Client: The target is copper resistance protein CopC from Alphaproteobacteria: MLKSLIVAFSLLAAGPALAQHAHGAQKGPNGGPLEDVAGVHAELVVSGETLTFHVVDEAGKPVDTAGFTGSAMLASGADRKTIQLTAGGQTLAGTAPSTIVKGTAVTLLIKTPAGKSGQAKFTTP

The starting antibody Fv is: VH: EVQLVQSGAEVKKPGSSVKVSCKASGYTFTDFFMHWVRQAPGQGLEWIGEIYPEDGSAKYNQKFKDRATLTVDKSTSTAYMELSSLRSEDTAVYYCARELEGDWLYPLAVWGQGTLVTVSS VL: DIQMTQSPSSVSASVGDRVTITCKASQSIFILLAWYQQKPGKSPKLLIYKADTLASGVPSRFSDSGSGTDFTLTISSLQPEDFATYFCQQSLYYPFTFGGGTKVEIK

The two are predicted to dock like this:
Amino acid sequence: MLKSLIVAFSLLAAGPALAQHAHGAQKGPNGGPLEDVAGVHAELVVSGETLTFHVVDEAGKPVDTAGFTGSAMLASGADRKTIQLTAGGQTLAGTAPSTIVKGTAVTLLIKTPAGKSGQAKFTTP
Amino acid sequence: EVQLVQSGAEVKKPGSSVKVSCKASGYTFTDFFMHWVRQAPGQGLEWIGEIYPEDGSAKYNQKFKDRATLTVDKSTSTAYMELSSLRSEDTAVYYCARELEGDWLYPLAVWGQGTLVTVSS
Amino acid sequence: DIQMTQSPSSVSASVGDRVTITCKASQSIFILLAWYQQKPGKSPKLLIYKADTLASGVPSRFSDSGSGTDFTLTISSLQPEDFATYFCQQSLYYPFTFGGGTKVEIK
């Protein structure tokens, strides 16, 4: 149980729209699903075969991804593929072997330059 | 308790086939990939392939693609690995192994007891 | 295929010693590395996954450090029950591949 305003966050996490937006209903500036991972926020944008994660800090400021490493696993039933992600200024991006269909489960795994690792799950829009 | 129980040891001649079974219990069989790994005597571990029991889709190490067949029987919660055109270098202990429960993880958390397959003339 | 090179191939150590085992990948595998312990006549047992995460029930004397190509398993104070062979495994690229193993013997 967290110390700061504990009852408000645990029960009121289902309260105001802001709390609900913070818990995975959130969209990023590019219209993609936004998730917390390794102390940053990652927004998934899919275009054809390309997965792009736009990285912002907790205040919403873009993060330079130099020194980040990461992989994404794409899964549709038994069809699963792991792709390496490449830093691209403020993004982490990679290319799937085929067009990425809507509803594909994507698990992002990243490590920051500070050594912090994390996972996040997305469903492709 | 999660368990994987494999069929007993087999002695085979070169050119024949072997089919090893792996009976799963204690979890929802169709929720987890099943892997097959072998270990030649005194040697390291070698990944043969994986199968998703829900739909029977399999992926193979290319080394075995023409000789290995992974199947499942969902009604008995049993996975099978068949290896054909056996050679003496196929002598090994064959393991089934289930992936760790969780998000993105391929590590093999639950292992069968192993099945020794001996190929000799 | 990704080659996983373990060293040393064997080590003889006393109870209480610090033991280190290295695993080197032929190309970057990020942090998708696991360690297994195998005792004679037994199946492998998962020790560590995602490079630094202990599997449930594994004693804290086991640890790993590394990312990319170079990984090190450490047993901080060797116990008699740690006599076993240890294998690393990468799971970033198909086919998944294992190191050749390191046999740890108690003096």
């Amino acid at each position: 149980m967290l110390k700061s305003l504990i009852v408000a966050f645990s029960l009121l996490a289902a309260g105001p729209a802001l709390a609900q937006h913070a818990h995975g209903a959130q969209k990023g500036p590019n219209g993609g699903p936004l998730e917390d991972v390794a102390g940053v926020h990652a927004e998934l944008v899919v275009s054809g075969e390309t997965l792009t994660f736009h990285v912002v800090d907790e205040a919403g400021k873009p993060v330079d991804t130099a020194g980040f490493t990461g992989s994404a696993m794409l899964a549709s039933g038994a069809d699963r593929k792991t792709i390496q992600l490449t830093a691209g200024g403020q993004t982490l991006a990679g290319t799937a072997p085929s067009t990425i269909v809507k509803g594909t489960a994507v698990t992002l795994l990243i490590k920051t330059p500070a050594g912090k690792s994390g996972q996040a799950k997305f469903t492709t829009p | 308790e999660v368990q994987l129980v494999q069929s007993g040891a087999e002695v085979k001649k070169p050119g024949s086939s072997v089919k090893v079974s792996c009976k799963a219990s204690g979890y929802t069989f169709t929720d987890f990939f099943m892997h097959w790994v072998r270990q030649a005597p005194g040697q390291g571990l070698e990944w043969i392939g994986e199968i998703y029991p829900e739909d029977g889709s399999a992926k193979y190490n290319q080394k075995f693609k023409d000789r290995a067949t992974l199947t499942v029987d969902k009604s008995t919660s049993t996975a099978y690995m068949e290896l054909s055109s056996l050679r003496s270098e196929d002598t090994a202990v064959y393991y089934c192994a289930r992936e760790l429960e969780g998000d993105w993880l391929y590590p093999l958390a639950v292992w069968g007891q192993g099945t020794l397959v001996t190929v000799s003339s | 295929d990704i080659q996983m090179t373990q060293s040393p191939s064997s080590v003889s150590a006393s109870v209480g010693d610090r033991v280190t085992i290295t695993c080197k990948a032929s190309q970057s595998i990020f942090i998708l590395l696991a360690w297994y312990q195998q005792k004679p006549g037994k199946s492998p047992k998962l020790l560590i996954y995602k490079a630094d995460t202990l599997a449930s029930g594994v004693p804290s004397r086991f640890s790993d450090s590394g990312s990319g190509t170079d990984f090190t398993l450490t047993i901080s104070s060797l116990q008699p029950e740690d006599f076993a062979t240890y294998f690393c495994q990468q799971s970033l690229y198909y086919p998944f591949t294992f190191g050749g193993g390191t046999k740890v013997e108690i003096k």

Consultant: All structures and binding outcomes here are computed predictions, not measurements.

Client: Numbering sequentially along each chain, what does light L32V do?

Consultant: It outperforms the start in silico by a wide margin and becomes the parent sequence. In CDR-L1, leucine rests against target L109, while valine meets both L109 and M73. Heavy L105 and light L92 also reach target M73, and light Y93 gains a hydrogen bond to target S71, while heavy W104 leaves target M73, T82 and T107. The shorter side chain probably lets the surrounding loops settle differently onto this hydrophobic patch.

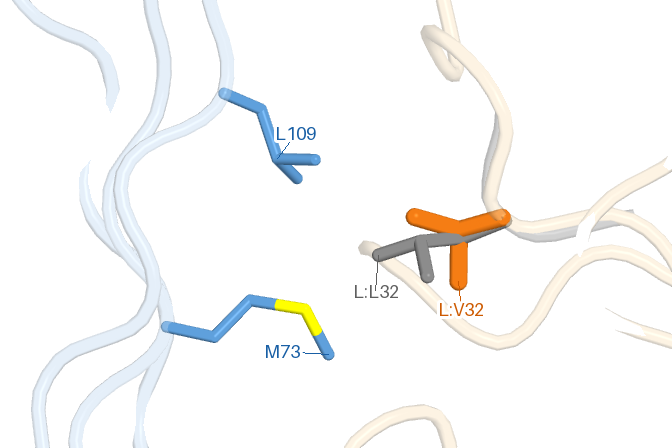
Light L32V by target M73 and L109, with the old binder laid onto the new pose, the old side chain gray, the new orange and target residues blue. Only one of the repeated predictions is pictured each time, with dashes for its possible hydrogen bonds; a bond that most other predictions lack is treated as absent in the text.

Client: What about heavy F33R with light F30N/Y93L?

Consultant: This mutant is predicted to bind far more weakly. In the parent sequence, heavy F33 lies against target A78 and R80, light F30 covers target T69 to S71 and L109 to K111, and light Y93 hydrogen-bonds to target S71. The mutant has no reliable pose. Lost aromatic packing and a positive charge beside target R80 are plausible causes, but they cannot be separated.

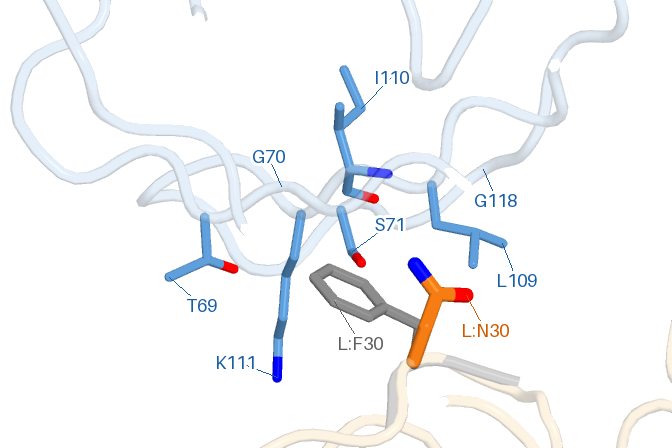
Light F30N laid onto the earlier pose, near target T69 to S71 and L109 to K111.

Client: And light V32Y/S91M?

Consultant: It underperforms badly in silico. Light V32 sits against target M73 and L109, and light S91 grazes M73. The new side chains cannot be placed with confidence, but both are larger, so I suspect crowding.

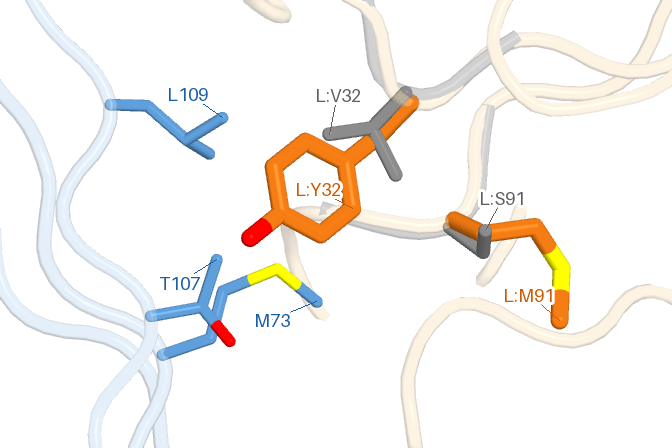
Light V32Y/S91M laid onto the earlier pose, with target M73, T107 and L109.

Client: How does light I31H fare?

Consultant: Predicted binding is essentially unchanged, so the edit is not kept. Isoleucine only skims target L109 and Q119, whereas histidine leans on Q119 and hydrogen-bonds to it. Light L92 also reaches target L109. The new bond may only repay the cost of taking polar groups out of water.

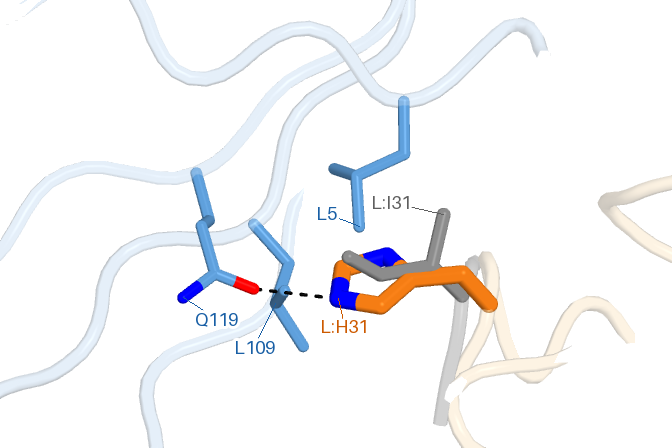
Light I31H with target L5, L109 and Q119.

Client: What happens with heavy Y52F?

Consultant: It ties in silico, and the parent sequence stays. Either ring in CDR-H2 lies against the target loop at G77 and A78, suggesting that the hydroxyl adds little.

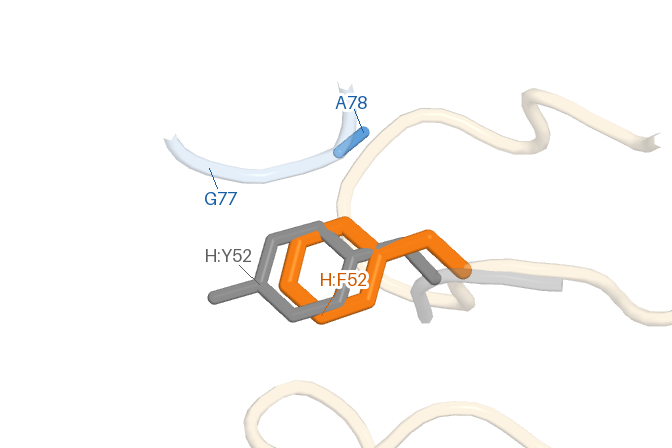
Heavy Y52F beside target G77 and A78.

Client: And light F30Q/Y93H?

Consultant: The pair is predicted to impair binding severely. Glutamine hydrogen-bonds to the backbone of target G70 and touches Q84, but lacks phenylalanine's broad coverage. Histidine loses the tyrosine's bond to target S71 and only brushes Q84. The pose shifts: light D52 gains a hydrogen bond to target S117, while heavy K59 loses its bond to the backbone of target R80. The new polar contacts apparently cannot replace what the original rings provide.

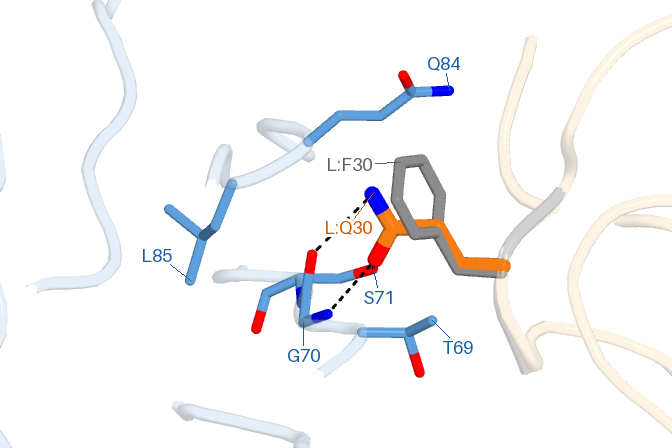
Light F30Q near target T69, G70, S71 and Q84, with the old binder laid onto the new pose.

Client: What of heavy S57G/A109G with light Q27M?

Consultant: This mutant is predicted to bind more tightly and becomes the parent sequence. Before and after, heavy position 57 only grazes target A78, light position 27 only grazes target Q84, and heavy position 109 has no stable target contact. The contacts do not explain the gain, and no single edit can be credited.

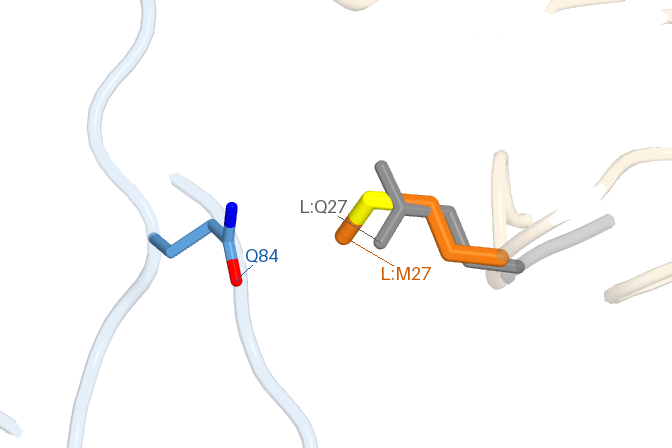
Light Q27M beside target Q84.

Client: What does heavy H35G do?

Consultant: It underperforms in silico and is dropped. The CDR-H1 histidine lightly touches target R80, and glycine loses that contact, although heavy W104 picks up target M73 and light L92 picks up target L109. The histidine may help support the binder residues around target R80.

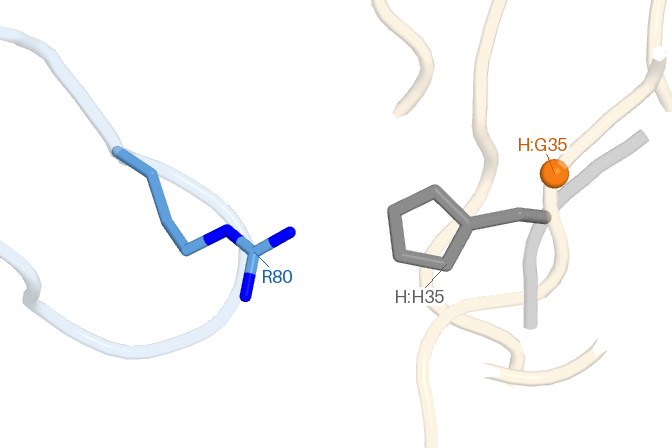
Heavy H35G near target R80.

Client: How about heavy D55I/Y106M with light F30D?

Consultant: These edits are predicted to impair binding greatly. Heavy D55 is marginal, just reaching target A78, but heavy Y106 lies against target M73 and R80, and light F30 spans the strands around target G70 and L109. No dependable pose emerges. Removing both rings and bringing a charge to a largely uncharged patch are likely liabilities.

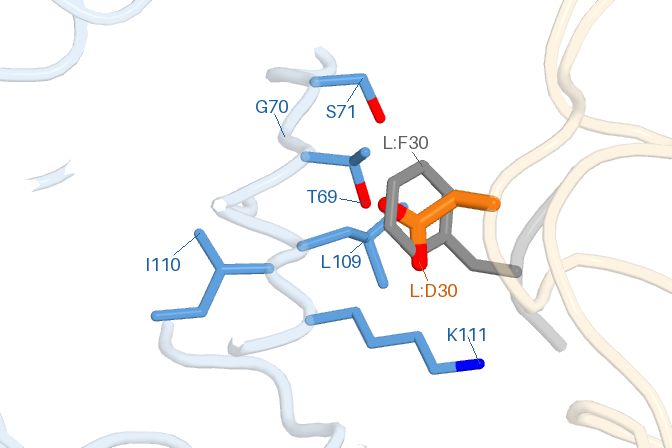
Light F30D with target T69 to S71 and L109 to K111.

Client: And light L92I?

Consultant: It is level with the parent sequence in silico and is not carried forward. This CDR-L3 position keeps its packing against target M73 and T82 and its backbone hydrogen bond to T82, trading S71 for L109. Light I31 gains contact with target L109, while light Y94 loses a hydrogen bond to target R80. Either branched hydrophobic residue seems to fit.

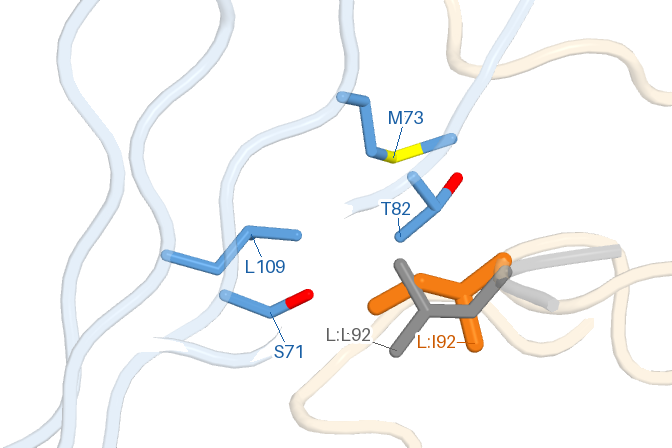
Light L92I among target S71, M73, T82 and L109.

Client: What about light F30P/I31M/L92I?

Consultant: That combination is predicted to bind much more weakly. Proline retains only target G70 and L109 from phenylalanine's footprint, methionine hardly reaches target L109 and S117, and isoleucine keeps just the backbone bond to target T82. The pose moves, and light Y93 loses its bond to target S71. Since light L92I alone is neutral, I suspect the missing ring, though that edit is not isolated.

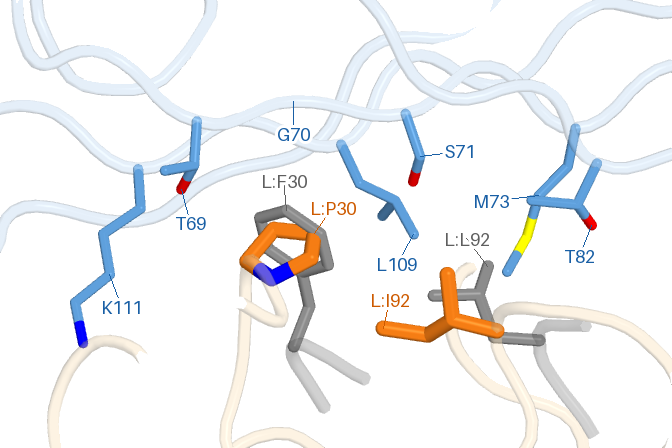
Light F30P/L92I with target residues including G70, S71, M73, T82 and L109.

Client: How does heavy E99D with light M27Q/F96W compare?

Consultant: In silico it underperforms by a large margin. In the parent sequence, heavy E99 forms a salt bridge with target R80, light M27 skims target Q84, and light F96 has no persistent target contact. The mutant's pose is uncertain. Aspartate keeps the charge but may fall short of the arginine, and tryptophan may disturb packing within the antibody.

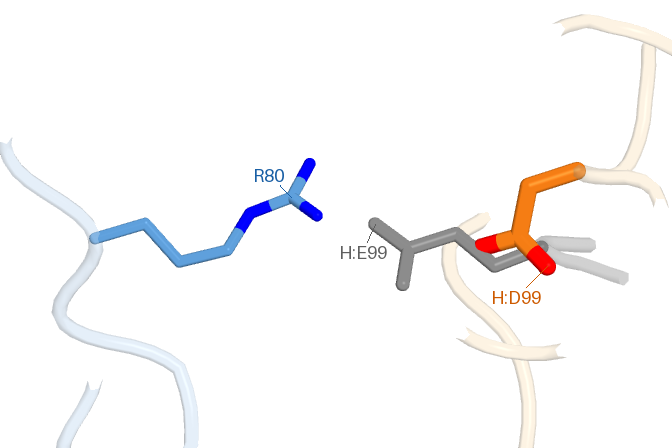
Heavy E99D near target R80.

Client: And heavy K59Y/E99D/D103W?

Consultant: It is predicted to bind far more weakly than the parent sequence. There, heavy K59 hydrogen-bonds to the backbone of target R80, heavy E99 pairs with that arginine's charge, and heavy D103 forms a salt bridge with target K121. With no trustworthy pose for the mutant, I can only infer that disturbing these polar links together is costly.

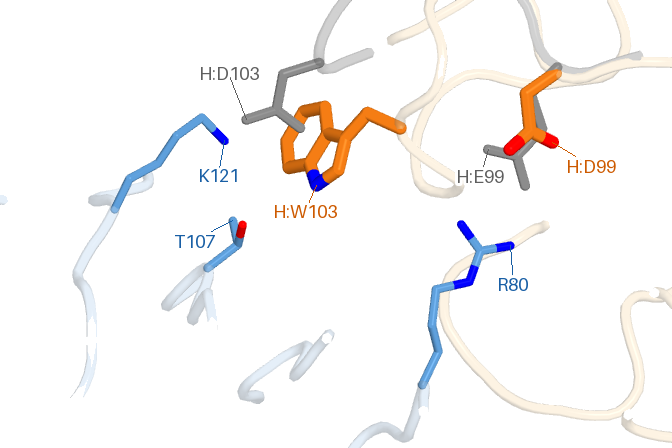
Heavy E99D/D103W laid onto the earlier pose, with target R80, T107 and K121.

Client: What does heavy W104D with light I31H do?

Consultant: The pair is predicted to improve binding and is kept. Heavy position 104, in CDR-H3, has no stable target contact before or after. The histidine again hydrogen-bonds to target Q119, light L92 gains target L109, and light Y94 loses its hydrogen bond to target R80. Light I31H alone is neutral in an earlier parent sequence, which points toward heavy W104D or the combination, but the contacts do not show why.

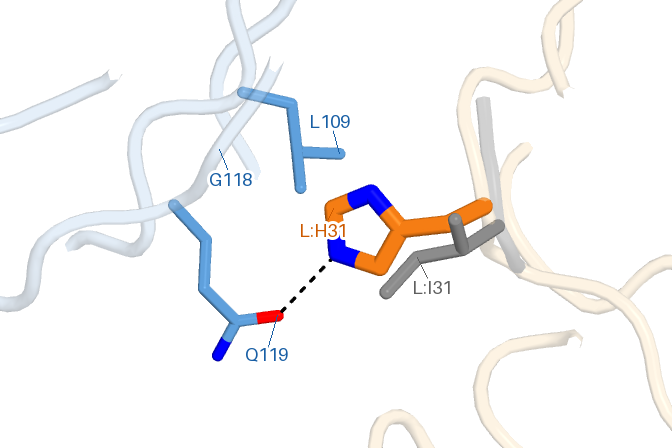
Light I31H with target L109, G118 and Q119.

Client: Which design ranks highest overall?

Consultant: That mutant, which far outperforms the start in silico and has a confidently modelled interface. It carries heavy S57G/W104D/A109G and light Q27M/I31H/L32V: VH: EVQLVQSGAEVKKPGSSVKVSCKASGYTFTDFFMHWVRQAPGQGLEWIGEIYPEDGGAKYNQKFKDRATLTVDKSTSTAYMELSSLRSEDTAVYYCARELEGDDLYPLGVWGQGTLVTVSS VL: DIQMTQSPSSVSASVGDRVTITCKASMSIFHVLAWYQQKPGKSPKLLIYKADTLASGVPSRFSDSGSGTDFTLTISSLQPEDFATYFCQQSLYYPFTFGGGTKVEIK

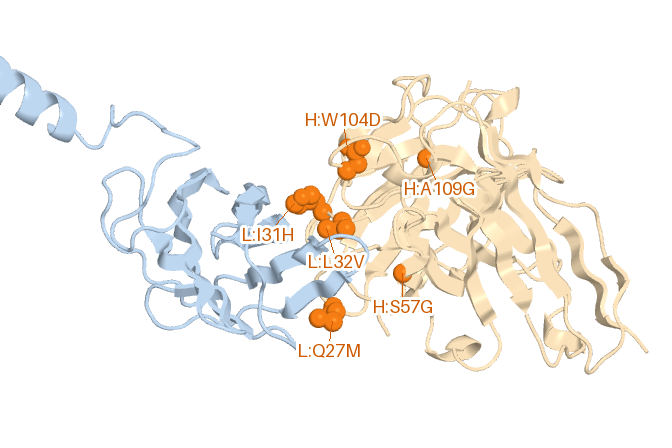
The final complex, with the target pale blue, the binder pale orange and side chains that differ from the start as orange spheres.

Client: So what does this target want from a binder?

Consultant: The predictions favor compact hydrophobic residues against target M73 and L109: valine at light 32, the clearest single gain, and leucine or isoleucine at light 92, alongside heavy L105. On the neighboring strand surface, they favor the rings of light F30 and Y93.

Around target R80, they favor the acids heavy E50 and E99, the aromatics heavy F33 and Y106, a hydrogen bond from heavy K59, and histidine over glycine at heavy 35. Tyrosine or phenylalanine at heavy 52 suits the adjacent target loop, and heavy D103 complements target K121.

They argue against added bulk at light 32 and 91, polar residues or proline at light 30, and shortening or removing the bridging acids. Those warnings come from mutants with several edits, so each is less certain for any one position.